Client: The target is a RidA family protein from Alphaproteobacteria, with this sequence: MATKKPTRQFIQLSEGELNYAMSRAVVQGDWCFVSGTMGYDYKKQELPESAAQQAMNTFTNIRQALDAAGFELGHTVRVQYTVSDRKYVKEVLPIIKAHFDKILPAATMVLAEMVDPKGKIEIEVTCFKGA

The starting antibody Fv is: VH: EVQLVQSGAEVKKPGSSVKVSCKASGYTFNLHTISWVRQAPGQGLEWMGEIVPIFDTAYYAQKFQGRVTITADESTSTAYMELSSLRSEDTAVYYCARGNQFFFGFAYWGQGTLVTVSS VL: NFMLTQPHSVSESPGKTVTISCTRSSGNIKSSAVQWYQQRPGSAPTTVIYRYEYRESGVPDRFSGSIDSSSNSASLTISGLKTEDEADYYCQSHESRSRPKVFGGGTKLTVL

Predicted starting complex, target first:
Amino acid sequence: MATKKPTRQFIQLSEGELNYAMSRAVVQGDWCFVSGTMGYDYKKQELPESAAQQAMNTFTNIRQALDAAGFELGHTVRVQYTVSDRKYVKEVLPIIKAHFDKILPAATMVLAEMVDPKGKIEIEVTCFKGA
Amino acid sequence: EVQLVQSGAEVKKPGSSVKVSCKASGYTFNLHTISWVRQAPGQGLEWMGEIVPIFDTAYYAQKFQGRVTITADESTSTAYMELSSLRSEDTAVYYCARGNQFFFGFAYWGQGTLVTVSS
Amino acid sequence: NFMLTQPHSVSESPGKTVTISCTRSSGNIKSSAVQWYQQRPGSAPTTVIYRYEYRESGVPDRFSGSIDSSSNSASLTISGLKTEDEADYYCQSHESRSRPKVFGGGTKLTVL
């Protein structure tokens, strides 16, 4: 019987990832770790103004990273949200619910500034395919 | 607008060195990678290396390790590529190209510098 | 190291559609973003497609990019071919976890 050879897989889609010594996502066995993700619009190469649009784009970008890794959002077991100001929480919650209402990952939400001062929300997910 | 303007064509003898400059304008110099790509006559594009000015760090293709030095001068917004121990197969057009944070590639290209190595 | 393999040349008539393939020899095509460049004779390359599918500013919408995970390849498709599309086309990606960029060998497009 051939033994399984688990290899750590690295997803890298932009130069910025190496500039911060990181990957877009890392796959190890049945696990996928997606780096903190912001709502950049890669077609327009910009960050939109509204927190709602940033949240929608963030889920799009996370789904793209997961697809590249062979995972899907339904595999999410852990999520962290960083929101830059309490006033944006009511704006992003409907979008969070639309994506996670049937998945129900373990979650943390904190208030903190992001490295990009235009950032209003940043989302990091951990996914597991096993069982 | 973003511009990358390179130094003029050069004719060199085997065993010598060449240093090509790339003057950047229209953006904040330190925030973007400058890569060097060459193209021998009738051949394809070949990445030689790059400098990441914000980290003051250069990276090189293995083929050129030990022969190429890539540097940057922030005060003049100019990047340099020096290739030593020249051989006839180093005859090529040398391009500088600027990176973009949104992808692993080149958003802007210089006009190219022809370096001819002949005895 | 990996290679990106392109057909050496393709040709097609004006108004038709051409697809140029770019096959990655090892590692997953989805793990490292793919760009496409156009180079006309005597000119520097220009960026056409980045991050697999996005067109650079000023590029006509008849240019498109796609990926095929099953063949581990990316493709550039040019519809409604025009004589000005006659050029060399290069795909490009990068080494996993590192900065070195890798170009495909290039494809000469002839519009007959």
């Amino acid at each position: 019987m051939a033994t399984k050879k688990p290899t750590r897989q690295f997803i890298q889609l932009s130069e910025g990832e190496l500039n911060y010594a990181m990957s877009r996502a890392v796959v190890q066995g049945d696990w996928c770790f997606v780096s903190g993700t912001m709502g950049y619009d890669y077609k327009k190469q910009e960050l939109p103004e509204s927190a709602a649009q940033q949240a929608m784009n963030t889920f799009t970008n996370i789904r793209q990273a997961l697809d590249a890794a062979g995972f899907e959002l339904g595999h999410t077991v852990r999520v962290q949200y960083t929101v830059s100001d309490r006033k944006y929480v009511k704006e992003v919650l409907p979008i969070i619910k639309a994506h996670f209402d049937k998945i129900l990952p373990a979650a943390t939400m904190v208030l903190a500034e992001m490295v990009d001062p235009k950032g209003k929300i940043e989302i990091e997910v951990t996914c597991f395919k096993g069982a | 607008e973003v511009q990358l303007v390179q130094s003029g064509a050069e004719v060199k003898k085997p065993g010598s060195s060449v240093k090509v400059s790339c003057k950047a304008s229209g953006y904040t110099f330190n925030l973007h990678t400058i890569s060097w790509v060459r193209q021998a006559p009738g051949q394809g594009l070949e990445w030689m290396g790059e400098i990441v000015p914000i980290f003051d760090t250069a990276y090189y293709a293995q083929k050129f390790q030990g022969r190429v030095t890539i540097t940057a001068d922030e005060s003049t917004s100019t990047a340099y590529m020096e290739l030593s121990s020249l051989r006839s197969e180093d005859t090529a057009v040398y391009y500088c190209a600027r990176g973009n944070q949104f992808f692993f590639g080149f958003a802007y290209w210089g006009q190219g510098t022809l370096v001819t190595v002949s005895s | 190291n990996f290679m990106l393999t392109q057909p050496h040349s393709v040709s097609e008539s004006p108004g038709k559609t051409v697809t140029i393939s770019c096959t990655r020899s090892s590692g997953n095509i989805k793990s490292s973003a793919v760009q496409w460049y156009q180079q006309r004779p005597g000119s520097a390359p220009t960026t056409v497609i980045y991050r697999y599918e996005y067109r650079e500013s000023g590029v006509p919408d008849r240019f498109s990019g796609s990926i095929d995970s099953s063949s581990n390849s990316a493709s550039l498709t040019i519809s409604g071919l025009k004589t000005e599309d006659e050029a060399d086309y290069y795909c490009q990606s990068h080494e996993s976890r590192s900065r070195p960029k890798v170009f495909g060998g290039g494809t000469k497009l002839t519009v007959l």

Where is its site?

Consultant: Mainly on target residues Q9 to Y20, the loop around Y42, and a helix carrying D67. Numbering is sequential along each chain, and I mark antibody residues as heavy or light. All structures and binding effects here are computed, not measured.

Client: What do heavy E50D and light R97G do?

Consultant: The pair is predicted to be neutral and is not kept. Heavy D50, like the glutamate, leaves a negative charge near target E15. Light G97 gives up packing against target F10 but retains the backbone hydrogen bond to Q12, which needs no side chain.

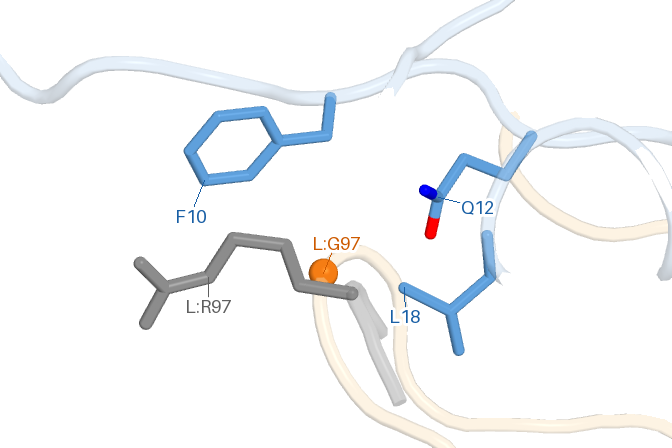
Light R97G near target F10, Q12 and L18, with the old side chain gray, the new orange and target residues blue. Dashes in these pictures mark polar contacts in a single prediction; only those that persist from model to model count as bonds in the text.

Client: And heavy Q101L with light S31A?

Consultant: Predicted affinity hardly moves, so the start stands. Heavy 101 goes from grazing target S14 to hydrogen-bonding it through the backbone. Light 31 loses its hydroxyl and its bond to target Q9, resting against I11 instead.

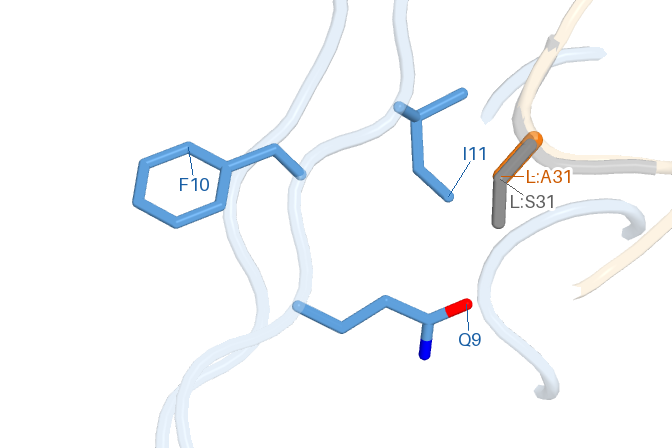
Light S31A beside target Q9, F10 and I11.

Client: What about heavy F104P with light R99W?

Consultant: This is predicted to bind better and becomes the best design so far. Heavy P104 keeps the phenylalanine's packing against target L13 and S14, though not Q12, E15 or L18. Light W99 loses the arginine's contacts with target L18 and N19, while heavy V52 and F55 gain packing against target N19 and Y20. Proline may stiffen the heavy CDR3 loop helpfully, but neither substitution is isolated.

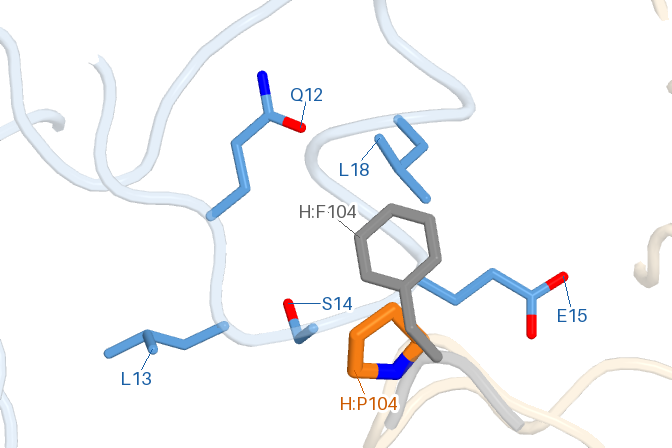
Heavy F104P with target Q12 to E15 and L18.

Client: From there, heavy N100Y and F102L?

Consultant: Predicted affinity falls sharply. Heavy Y100 still bonds to target Q45 but lacks the asparagine's backbone bond to E15, and light Y50 loses its bond to target K43. Heavy L102 touches target Y40, Y42 and Q45, as phenylalanine does. Either the added bulk or the missing ring could be responsible.

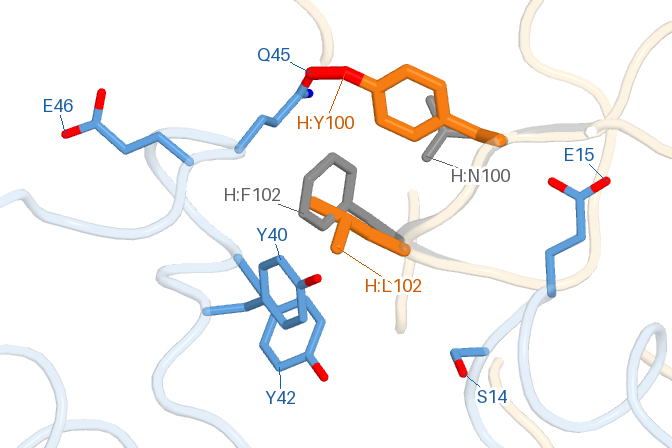
Heavy F102L and N100Y with target E15, Y40, Y42 and Q45.

Client: How about heavy F102N with light S31A?

Consultant: It comes out behind in the prediction. Heavy N102 hydrogen-bonds to target Y40 and touches both tyrosines, but both it and heavy N100 lose their hold on target Q45. Light A31 preserves the backbone bond to target Q12.

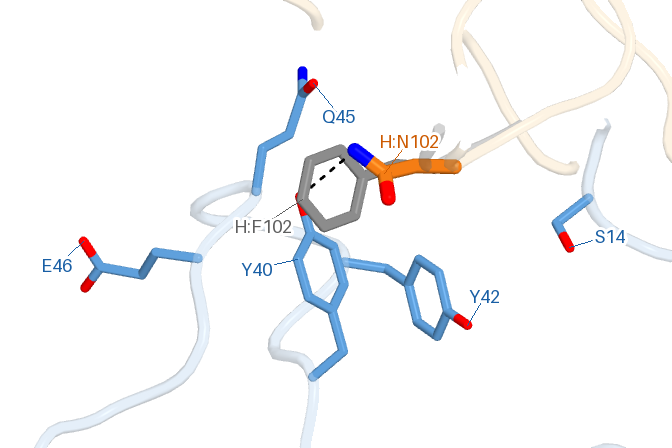
Heavy F102N among target Y40, Y42 and Q45.

Client: And heavy F102E with P104G?

Consultant: Predicted binding is about unchanged, and neither is kept. Heavy E102 lies against target Y40 and bonds to Y42, while heavy G104 loses the packing against target L13 and S14. Heavy Q101 gains backbone bonds to target E15 and G16, so a more flexible loop may compensate by resettling.

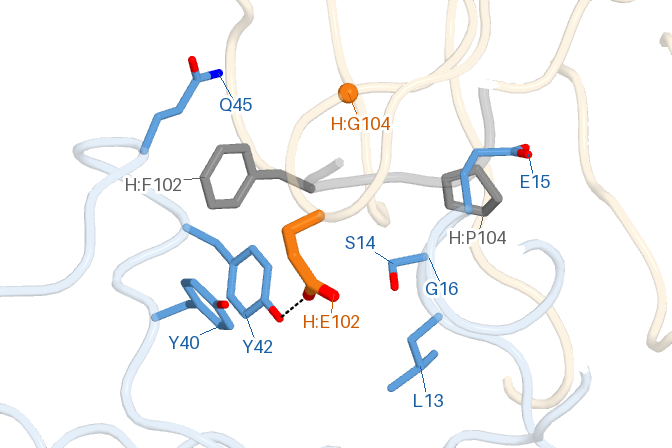
Heavy F102E and P104G with target L13 to G16, Y40 and Y42.

Client: What does light S31A do alone?

Consultant: It is predicted to be neutral, so serine stays. Alanine keeps the backbone bond to target Q12 and adds packing against I11, while light N28 picks up bonds to target Q9 and A68. The hydroxyl appears dispensable.

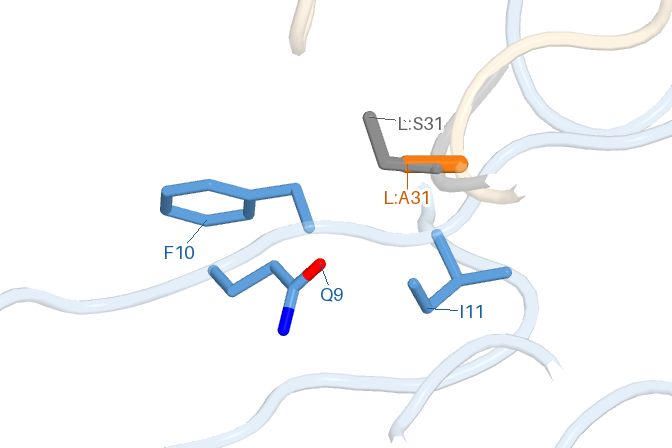
Light S31A near target Q9, F10 and I11.

Client: And heavy F102E alone?

Consultant: That is predicted to weaken binding. Glutamate retains the packing against target Y40 but not Y42 or Q45, and heavy N100 loses its bonds to target E15 and Q45. A carboxylate seems a poor replacement for a ring among tyrosines, though the earlier trial suggests heavy G104 can offset the cost.

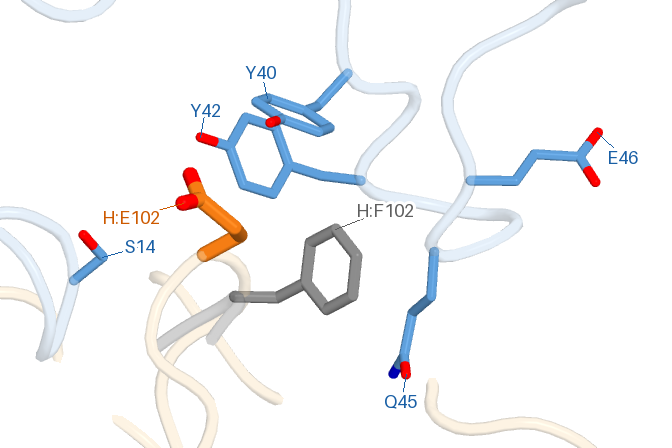
Heavy F102E among target Y40, Y42 and Q45.

Client: What happens with light R51G?

Consultant: It is predicted to be strongly deleterious. The arginine hydrogen-bonds to the backbone of target L13 and lies against L13 and Y42, whereas glycine makes no lasting contact. The long side chain probably matters because it bridges two stretches of the site.

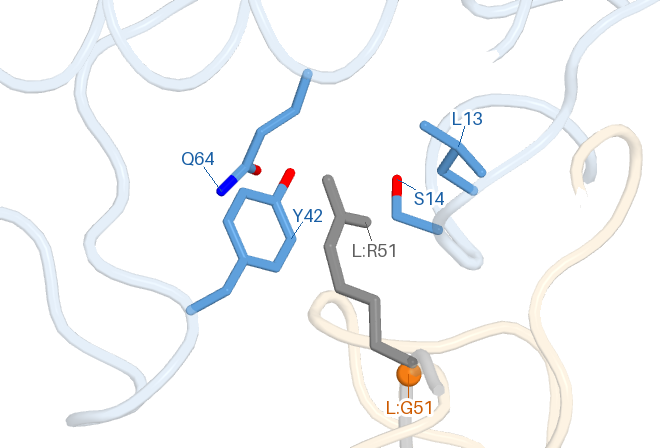
Light R51G with target L13, S14, Y42 and Q64.

Client: Heavy F103R with light R97K?

Consultant: The pair comes out far behind in the prediction. Beforehand, heavy F103 only brushes the target and light R97 rests against target F10. The variant cannot be placed reliably on the target, so contacts cannot explain the drop.

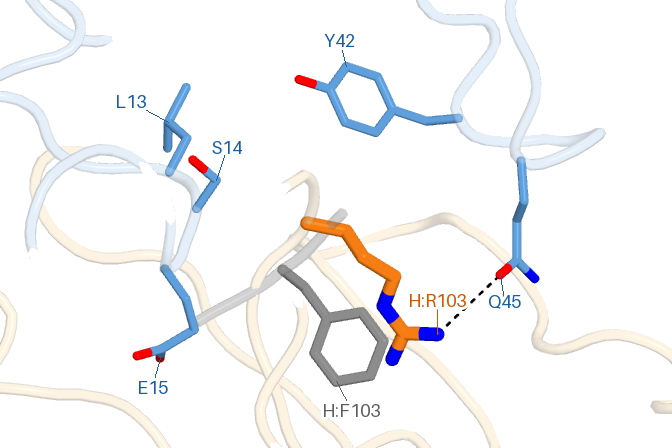
Heavy F103R with target L13 to E15, Y42 and Q45.

Client: What if heavy F103R comes with heavy Q101R?

Consultant: This is predicted to bind much worse. Both positions go from glancing contacts to definite ones: heavy R101 forms a salt bridge with target D116, and heavy R103 meets target Y42 and Q45. However, heavy F102 loses those same partners, and heavy N100 its bond to target Q45. The arginines may disturb their neighbors' fit.

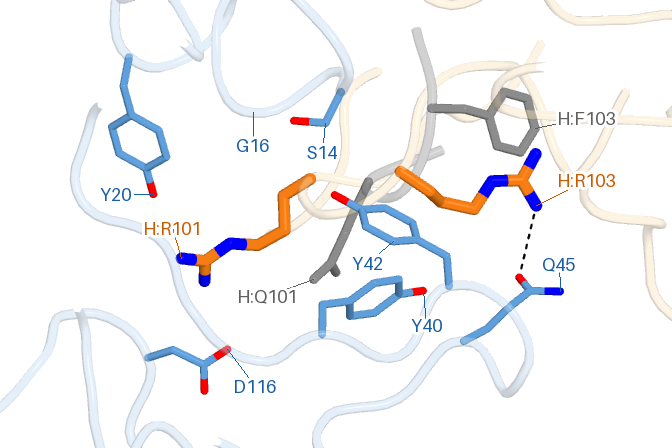
Heavy Q101R and F103R with target G16, Y42, Q45 and D116.

Client: How do heavy L31K and light W99R fare?

Consultant: Predicted affinity rises, making this the best design so far. Where tryptophan has no stable contact, the restored light R99 lies along target L18 and hydrogen-bonds to its backbone and to N19. Heavy 31 has no lasting contact either way. The contacts point to the arginine, but the trial does not separate the two.

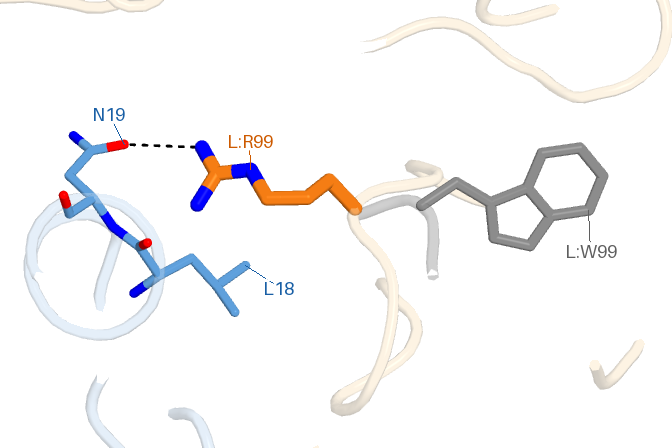
Light W99R beside target L18 and N19.

Client: And heavy F103H with light R99N?

Consultant: Together they are predicted to weaken binding. Light N99 still bonds to target N19 but loses L18, plausibly for lack of reach. Heavy H103, like the phenylalanine, only skims the target, and its share is unclear.

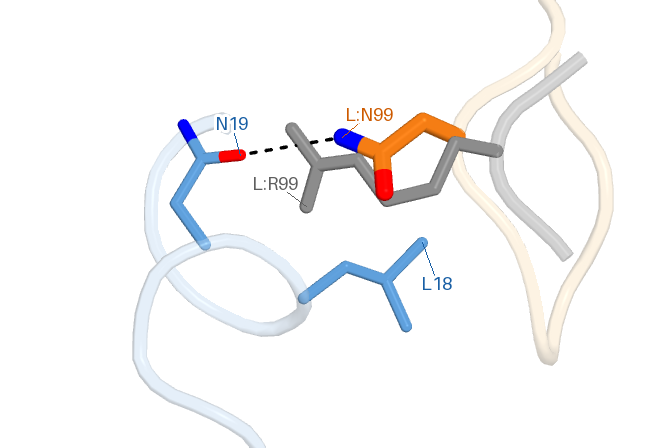
Light R99N beside target L18 and N19.

Client: What about heavy F102E with light A33G?

Consultant: Predicted affinity falls steeply. Heavy E102 keeps target Y40 but loses Y42, Q45 and E46. Light G33 gives up alanine's packing against target L13 and its backbone bond to Q12, and heavy P104 also leaves target L13. Both stretches of the site appear to loosen at once.

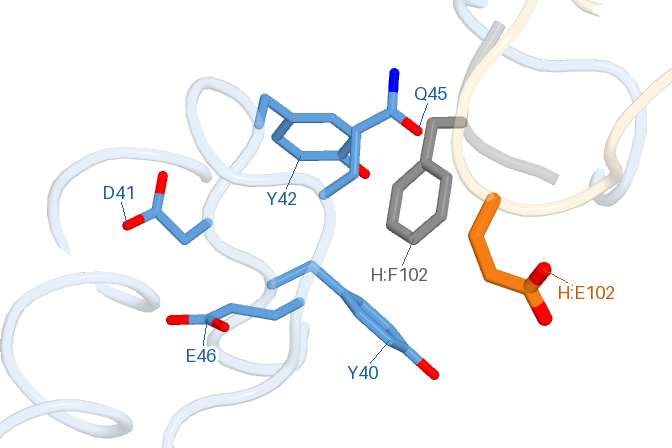
Heavy F102E with target Y40, Y42, Q45 and E46.

Client: Does heavy H32N change anything?

Consultant: It comes out about level in the prediction and is not kept. Asparagine bonds to target E15, where histidine has no stable contact. Meanwhile heavy T33 loses its own bond to that residue and heavy F55 leaves target N19, so the changes may cancel.

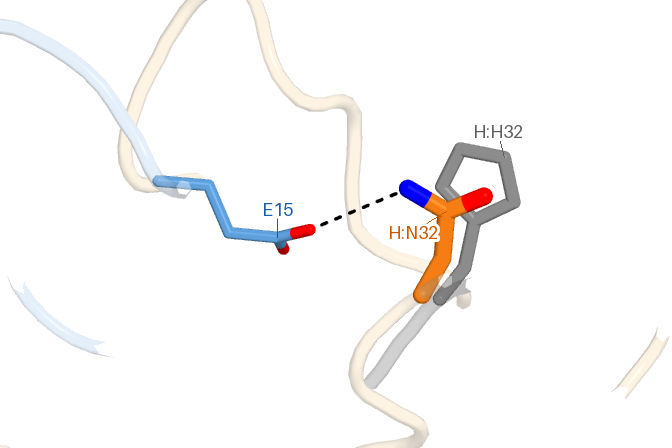
Heavy H32N near target E15.

Client: And light S32N?

Consultant: This substitution is predicted to strengthen binding and is kept. Serine grazes target Q12, and asparagine only grazes F10 and Q12. The benefit may be indirect, since light H94 gains a hydrogen bond to target Q12 and light S96 one to the backbone of target F10.

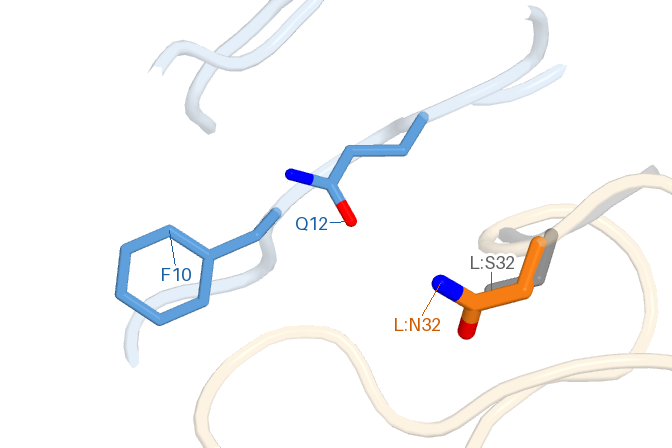
Light S32N near target F10 and Q12.

Client: Which design is best overall?

Consultant: The one carrying heavy L31K, heavy F104P and light S32N, predicted to bind far better than the start: VH: EVQLVQSGAEVKKPGSSVKVSCKASGYTFNKHTISWVRQAPGQGLEWMGEIVPIFDTAYYAQKFQGRVTITADESTSTAYMELSSLRSEDTAVYYCARGNQFFPGFAYWGQGTLVTVSS VL: NFMLTQPHSVSESPGKTVTISCTRSSGNIKSNAVQWYQQRPGSAPTTVIYRYEYRESGVPDRFSGSIDSSSNSASLTISGLKTEDEADYYCQSHESRSRPKVFGGGTKLTVL

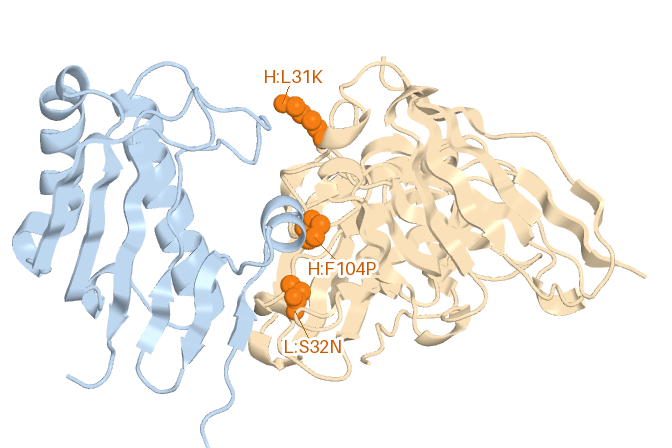
The final complex, with the target pale blue, the binder pale orange and side chains that differ from the start as orange spheres.

Client: So what does this target want from a binder?

Consultant: The predictions favor an aromatic ring at heavy 102 against target Y40 and Y42, with heavy N100 and light Y50 bonding to target Q45. They favor arginine's reach and hydrogen bonding at light 51, between target L13 and Y42, and probably at light 99, beside target L18 and N19. Around target Q12 and L13, they favor asparagine at light 32 and, on evidence from paired substitutions, compact nonpolar residues at light 33 and heavy 104. Light 31 accepts serine or alanine.

They argue against removing the light R51 side chain, putting polar residues at heavy 102 alongside heavy P104, and combinations that replace heavy F103, especially with arginine. New polar contacts bring little predicted benefit when neighbors lose theirs.